# Side-chain swaps in an antibody against an excisionase family protein

A lysine on one strand of the target, a bacterial excisionase family DNA binding protein, stood out at the modelled binding site. The starting antibody Fv surrounded it with aspartates, a phenylalanine and an asparagine. Every structure and every effect on binding described here was computed rather than measured.

Target sequence: MSDELEVEPPQPVVNETPYAFSIENAALYTGSSVWEIRDALRRGDLTPSYRGTKIRIKRSELEAWVDAMPNERL

Starting Fv sequences: VH: QVQLVQSGAEVKKPGASVKVSCKASGYNFNNYLISWVRQAPGQGIEWMGWIDLYFNSINYAQKVQGRVTMTTDRSTSTAYMDLRSLRSDDTAVYYCARGPLDEGSTDLNFLPMDVWGQGTTVTVSS VL: DVVMTQSPLSLPVTLGQPASISCRSSQSLLDDDGDTFLNWFQQRPGQSPRRLIYKASNRSSGVPDRFSGSGSGTDFTLKISRVEAEDVGFYYCMQDLELPLTFGGGTKVEIK

Modelled complex:
């Protein structure tokens, strides 16, 4: 039986930002909804990458997409 | 009934091209991958690439890149694989297969090759 | 490319007895989310392949429960609990964690 808790404070790995994201993590990273990410992929505003059959979005794609968002309503 | 029906057998000479069709029925064609694989006589199975119809993207295996074009006609629910500059080692049975979206996943990953066409024999000989 | 190695190459079996096919990958097929990207296909003589198992252990629709998949990491097994005459043919493992998708070399199952 191991009831003994050895709690380390949470220590993120320094500067470990993923090079590519799942759809769910892309939404978290950009402050967008999952629906917005799915819609951008479907419309071609984001280009998907694949790890096997998994959908991935490169960080550079996401950052360019966010940087291209308008600053004012059109 | 979900089906993938492929075009008939082809006999070609080296240097020619072949275009294999794969007509889908019984499901929403636009929500799947269509993969192409081949199996040479007495050999294992080799993946050639896919079209992702949901996200409008194509991936080719490096071994056939430059010689293959994969296309679709969404109005007829038909996928095509055009292989150019044929050589004798392209002799194989060519299969199309669909890959469904994982419907329970927020990440919209695909599952592999749940339904296969009947195969198209392509023979390349001098 | 991920190399998939199957054994045995040929597996003579007796009707009604269990059979077991092994598959090894050159790298782990476990992803960050705990899914294992290993699949099994059956190709009966003269037919196209059909998917038996996906994500290492999930049976495809219509696949009899005598088929089961197990394993994790790099070592995987397909089991047939009681072999029937219709189970003759070739069996292939395939990984879908990395492109290109790669298949094992196949295992021929035949009745003794």

Residues are numbered sequentially along each chain, not by an antibody convention. The lysine, target K54, followed a loop formed by target G52 and T53, which CDR-H3 and CDR-L3 held largely through backbone hydrogen bonds. CDR-H2 covered target Y50 and the hydrophobic L41 and I55, while CDR-H3 also reached target E24 and the helical R38. Each trial applied two swaps to the best design so far, called the template.

## Heavy-chain F55E and T106P

In the first trial, heavy-chain F55E and T106P were predicted to destabilize the complex. In the template, heavy-chain F55 in CDR-H2 rested on target L41 and I55, and the backbone of heavy-chain T106 in CDR-H3 hydrogen-bonded to target R38. The variant could not be placed reliably, so its contacts were unknown. A charge on a hydrophobic patch and a proline constraining the loop were both plausible liabilities.

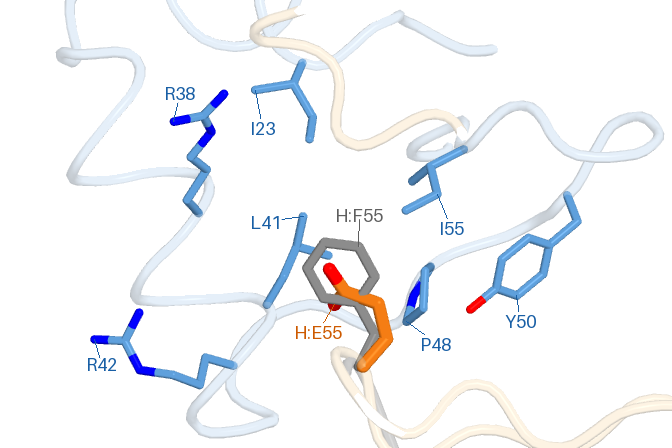
Heavy-chain F55E near target L41 and I55, with the old side chain gray, the new one orange and target residues blue. Here and below, any dashes link polar atoms that lie close in one sampled model; the text goes by what most predictions agree on, which may be fewer bonds.

## Heavy-chain F55H and S57T

Heavy-chain F55H with S57T left predicted binding essentially unchanged. The histidine kept the phenylalanine's contacts with target L41 and I55 and added P48. The threonine, also in CDR-H2, touched target Y50 as the serine had, while hydrogen-bonding to it and reaching P48. These extra contacts brought no evident advantage, and the template was retained.

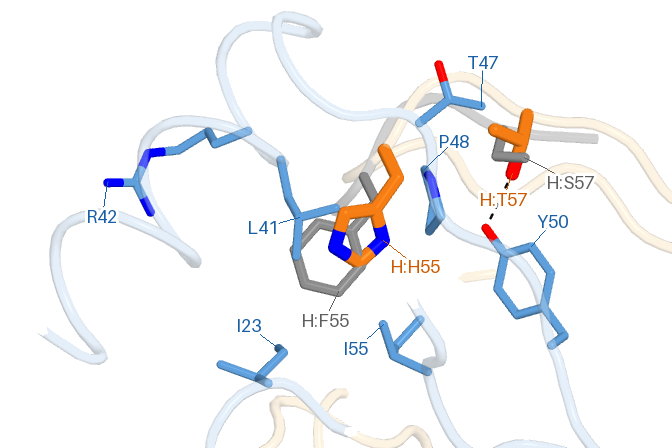
Heavy-chain F55H and S57T beside target L41, P48, Y50 and I55.

## Heavy-chain S57V and light-chain L99Q

Predicted stability held level with heavy-chain S57V and light-chain L99Q. The valine extended the serine's contact from target Y50 to P48. In CDR-L3, the glutamine lay against target G52 like the leucine and added a hydrogen bond to its backbone. Heavy-chain F110 meanwhile lost contact with target I55, so small gains and losses may have cancelled.

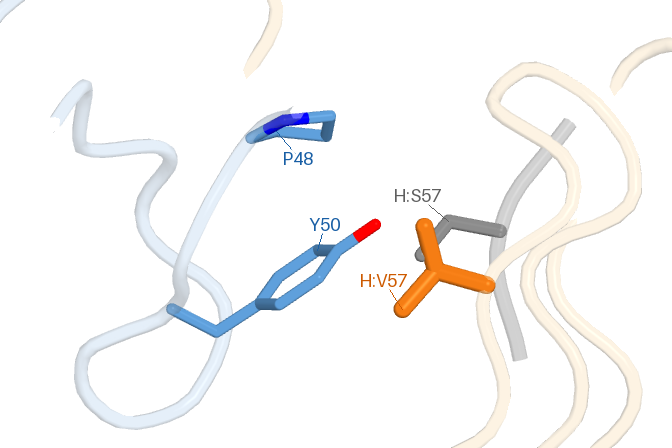
Heavy-chain S57V with target P48 and Y50.

## Heavy-chain S57V and light-chain L99I

Pairing heavy-chain S57V with light-chain L99I made no appreciable difference to predicted binding. The valine again touched target P48 and Y50, and the isoleucine took over the leucine's contact with G52. Both positions appeared to tolerate polar and nonpolar side chains of moderate size.

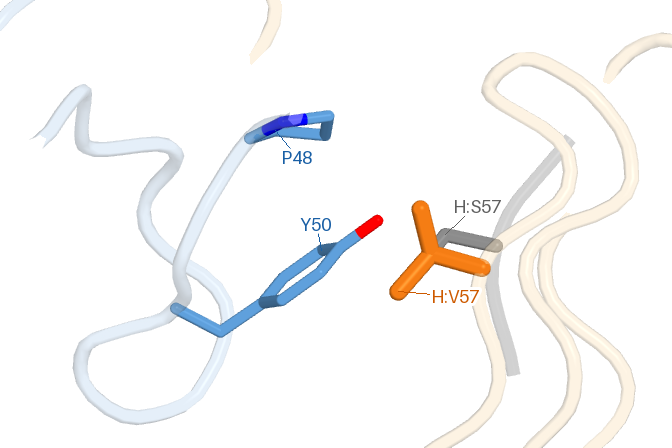
Target P48 and Y50 around the heavy-chain S57V swap.

## Heavy-chain F55L and light-chain L99G

Heavy-chain F55L and light-chain L99G were predicted to diminish binding. The new leucine still covered target L41 and I55 and reached P48, but the glycine only grazed target G52. Since glutamine and isoleucine had been accommodated there, removing the side chain was a likely cost, although losing the ring at heavy-chain 55 could also have mattered.

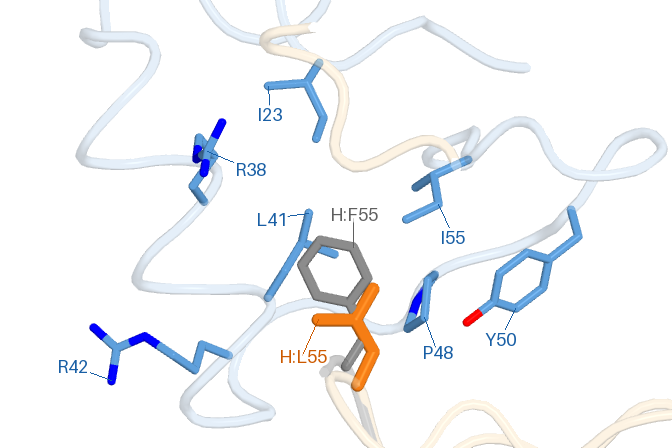
Heavy-chain F55L among target residues including L41, P48 and I55.

## Heavy-chain D107T and light-chain D33W

A large destabilization was predicted for heavy-chain D107T with light-chain D33W. Heavy-chain D107 had hydrogen-bonded to the backbone of target E24 despite their like charges, and light-chain D33 in CDR-L1 had formed a salt bridge with target K54. No dependable pose emerged for the variant. Replacing the lysine's charged partner with a bulky indole was one possible cause.

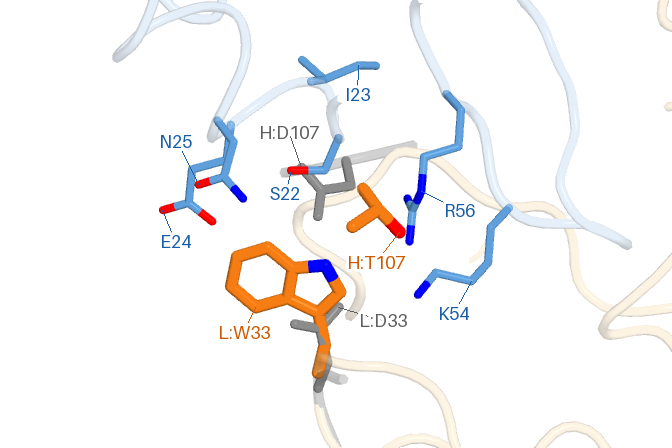
Heavy-chain D107T and light-chain D33W, overlaid on the template's pose near target E24, K54 and R56.

## Heavy-chain L108F and light-chain L97F

Heavy-chain L108F and light-chain L97F were predicted to stabilize the complex, and both were carried into a new template. Heavy-chain F108 lay against target R38, as the leucine had. Light-chain F97 preserved the packing on target R51 and the backbone pairing with G52, and its backbone gained a hydrogen bond to R51. That arginine also exchanged its salt bridge with light-chain E98 for one with light-chain D31. Aromatic rings pack well against arginine, which may explain the gain, but neither swap was tested alone.

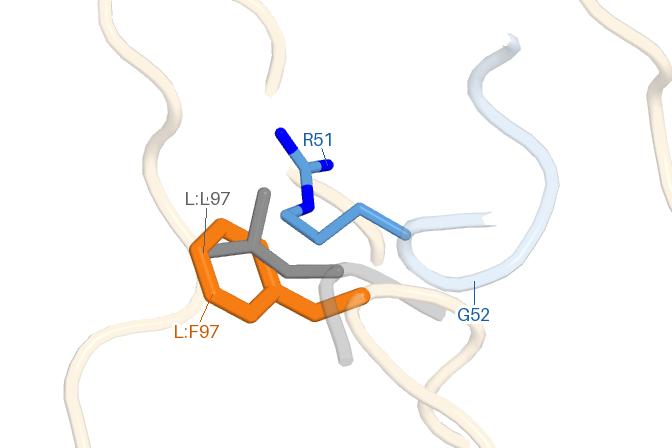
Light-chain L97F beside target R51 and G52.

## Heavy-chain T106H and F110E

Predicted binding diminished with heavy-chain T106H and F110E. In the new template, heavy-chain T106 hydrogen-bonded to target E24 and R38, while heavy-chain F110 packed on target T53 and bonded to it through the backbone. Neither replacement kept a stable contact, and heavy-chain D107 and N109 lost hydrogen bonds too, suggesting that CDR-H3 had come loose.

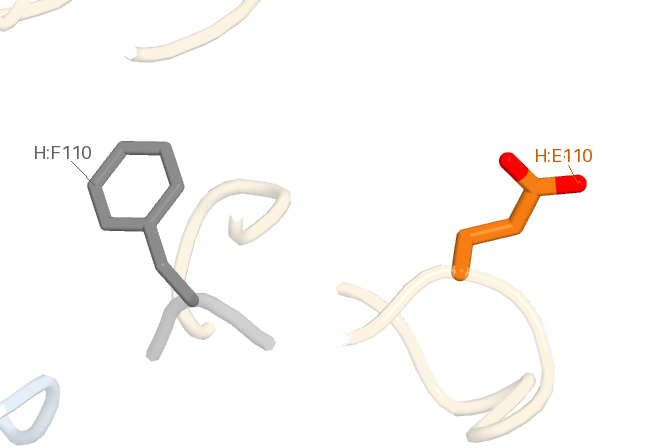
Heavy-chain F110E, with the template overlaid on the variant's pose and no target residue near enough to draw.

## Heavy-chain D52M and F108W

Heavy-chain D52M and F108W were predicted to destabilize the complex severely. The methionine in CDR-H2 still touched target Y50 but lacked the aspartate's hydrogen bond, and heavy-chain N56 lost its bond to the backbone of target R42. The tryptophan remained on target R38. Disrupted polar anchoring or crowding by the larger ring may have contributed, though the contacts did not fully explain so large an effect.

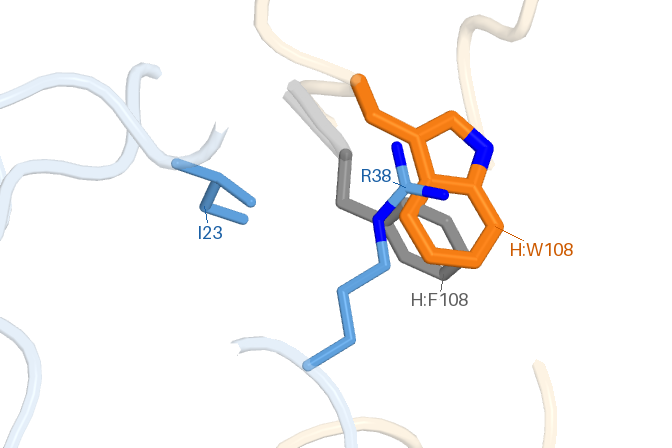
Heavy-chain F108W next to target I23 and R38.

## Heavy-chain D107L and F110W

With heavy-chain D107L and F110W, predicted stability was about the same. The leucine packed against target E24, giving up a hydrogen bond but removing the clash of like charges. The tryptophan preserved the bonds to target T53 and reached I55, while heavy-chain N109 lost its bond to the I55 backbone. A larger aromatic residue thus appeared to fit at heavy-chain 110.

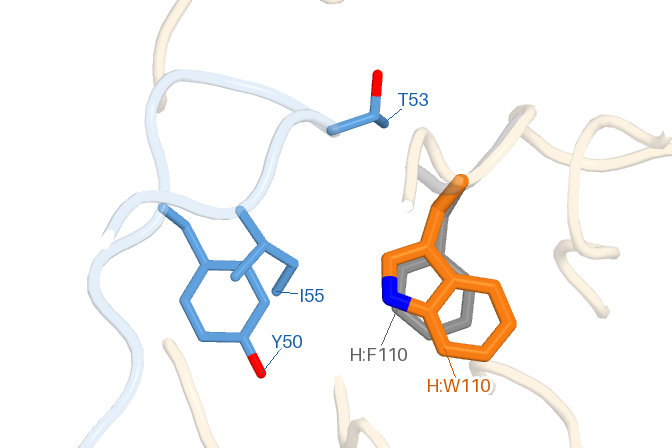
Heavy-chain F110W with target Y50, T53 and I55.

## Heavy-chain W50M and light-chain D33K

The combination of heavy-chain W50M and light-chain D33K was predicted to diminish binding. The tryptophan in CDR-H2 had spanned target Y50 and T53, whereas the methionine reached only Y50. The new lysine paired with target E24 in place of the aspartate's bridge to K54, and target R51 returned from light-chain D31 to E98. The new salt bridges apparently did not offset the losses.

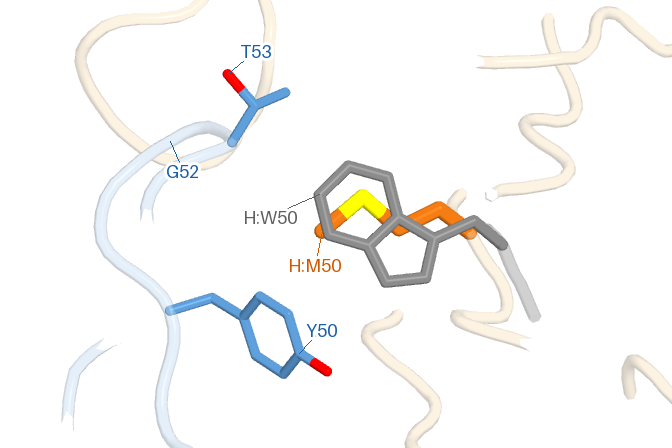
Heavy-chain W50M near target Y50, G52 and T53.

## Heavy-chain T106S and D107E

Heavy-chain T106S and D107E had no clear effect on predicted binding. The serine kept the hydrogen bond to target E24 but not the one to R38. The longer glutamate bonded to the backbone of target I23 as well as E24, yet still placed a negative charge beside E24. These conservative swaps seemed to trade comparable interactions.

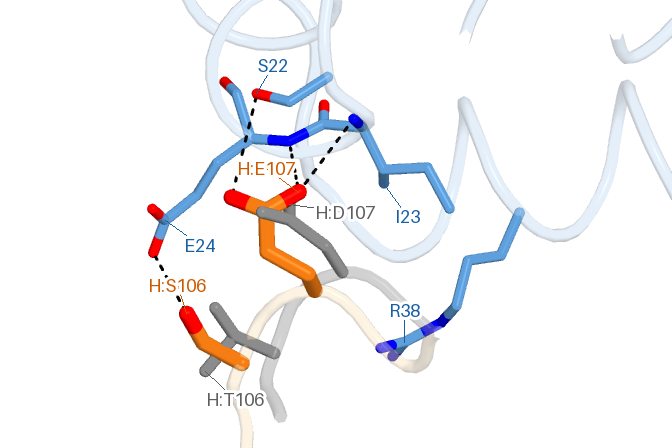
Heavy-chain T106S and D107E with target S22, I23, E24 and R38.

## Heavy-chain T106S and light-chain D31P

Combined with light-chain D31P, heavy-chain T106S gave a variant predicted to destabilize the complex. The serine behaved as before, but the proline in CDR-L1 made no lasting contact where the aspartate had bridged target R51 and K54. Light-chain D32 also lost a salt bridge to target K54, and light-chain F97 its hydrogen bond to target R51. Because the serine had been tolerated in the preceding pair, the proline was the likelier cause.

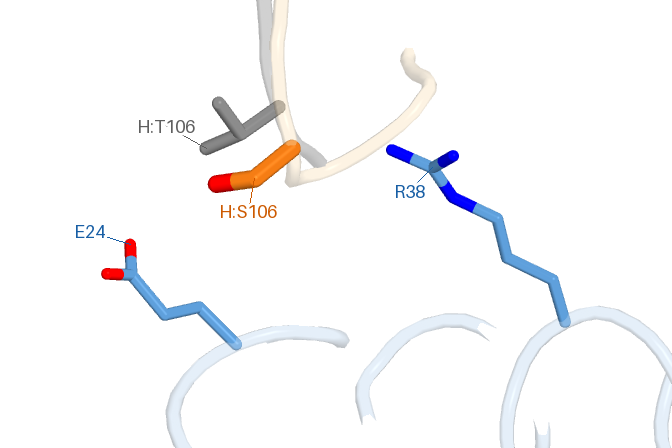
Heavy-chain T106S between target E24 and R38.

## Heavy-chain F108L and F110Y

Predicted binding was little altered by heavy-chain F108L and F110Y. The restored leucine only brushed target I23, R38 and I55, while the tyrosine retained the hold on target T53 and added packing on I55. Either the tyrosine compensated for the smaller residue, or the ring at heavy-chain 108 had contributed little.

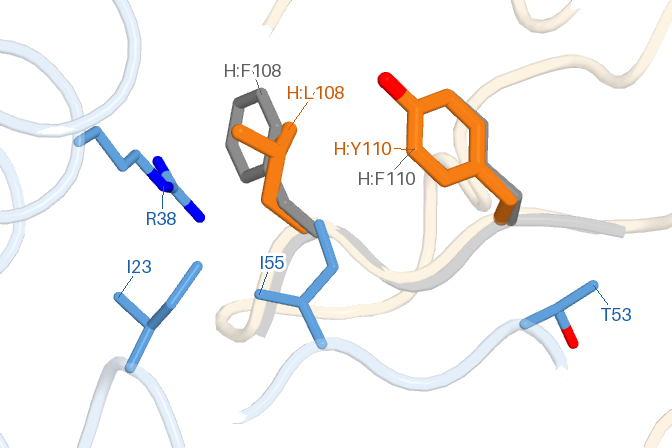
Heavy-chain F108L and F110Y with target I23, R38, T53 and I55.

## Heavy-chain F110Y and light-chain D96Q

Heavy-chain F110Y with light-chain D96Q was predicted to boost binding, and this variant became the template. The tyrosine reproduced the phenylalanine's contacts with target T53. The glutamine in CDR-L3 kept most of the aspartate's interactions with T53, losing a hydrogen bond from its backbone. The clearest change lay elsewhere: heavy-chain D107 left target E24 and formed salt bridges with target K54 and R56. Exchanging repulsion for attraction could account for the gain, though it could not be assigned to either swap.

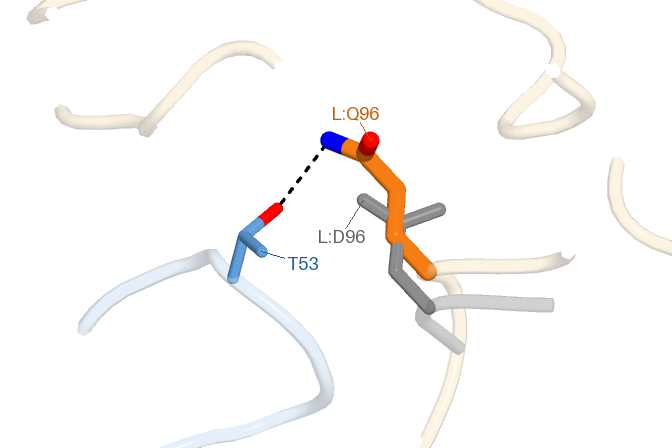
Light-chain D96Q beside target T53.

## Heavy-chain S57G and Y110F

Heavy-chain S57G and Y110F were predicted to destabilize the complex, so the template stood. The glycine scarcely met target Y50, on which the serine had packed. The phenylalanine kept its backbone bonds to target T53 but no longer packed against it. Thinner packing at either site, or a more flexible CDR-H2, may have been responsible.

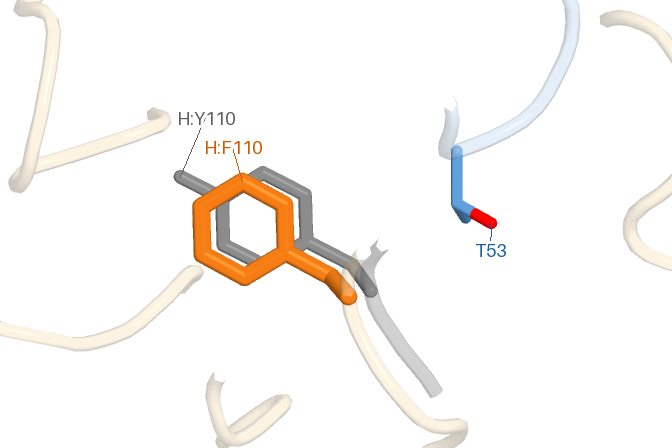
Heavy-chain Y110F next to target T53.

## The resulting design

The best design carried heavy-chain L108F and F110Y with light-chain D96Q and L97F. It was predicted to bind far better than the starting Fv, although its modelled interface was only moderately certain.

Final Fv sequences: VH: QVQLVQSGAEVKKPGASVKVSCKASGYNFNNYLISWVRQAPGQGIEWMGWIDLYFNSINYAQKVQGRVTMTTDRSTSTAYMDLRSLRSDDTAVYYCARGPLDEGSTDFNYLPMDVWGQGTTVTVSS VL: DVVMTQSPLSLPVTLGQPASISCRSSQSLLDDDGDTFLNWFQQRPGQSPRRLIYKASNRSSGVPDRFSGSGSGTDFTLKISRVEAEDVGFYYCMQQFELPLTFGGGTKVEIK

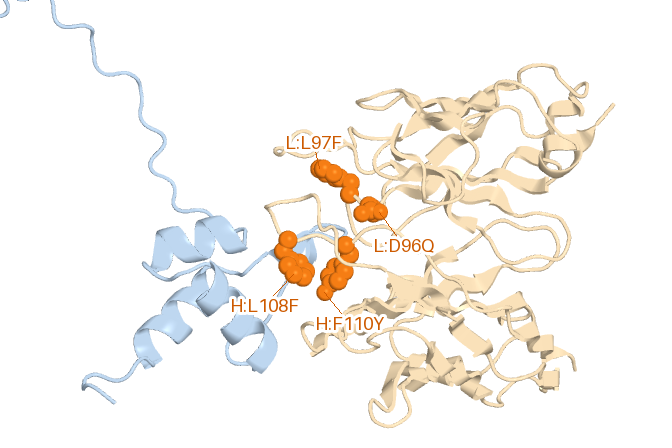
The final complex, with the target pale blue, the binder pale orange and side chains that differ from the start as orange spheres.

## What the predictions favored at this site

The interface centred on target residues 50 to 56. The predictions favored aspartates at light-chain 31 and 33 facing target K54, with light-chain D31 also serving target R51. In the best design, heavy-chain D107 paired with target K54 and R56. Backbone bonds from light-chain F97 held target G52, and those from light-chain Q96 and an aromatic residue at heavy-chain 110 held target T53.

Target Y50 was best served by heavy-chain W50 for packing and heavy-chain D52 for hydrogen bonding. A ring at heavy-chain 55 suited target L41 and I55, and phenylalanines at light-chain 97 and heavy-chain 108 suited target R51 and R38, respectively, though the latter's contribution was uncertain. Heavy-chain 57 and light-chain 99 accepted varied side chains of modest size.

Because swaps came in pairs, the cautions remain inferences. The predictions argued against removing the light-chain aspartates, putting glutamate at heavy-chain 55 or 110, and placing methionine at heavy-chain 50 or 52. They also disfavored tryptophan at heavy-chain 108, proline at heavy-chain 106 or light-chain 31, and glycine at heavy-chain 57 or light-chain 99.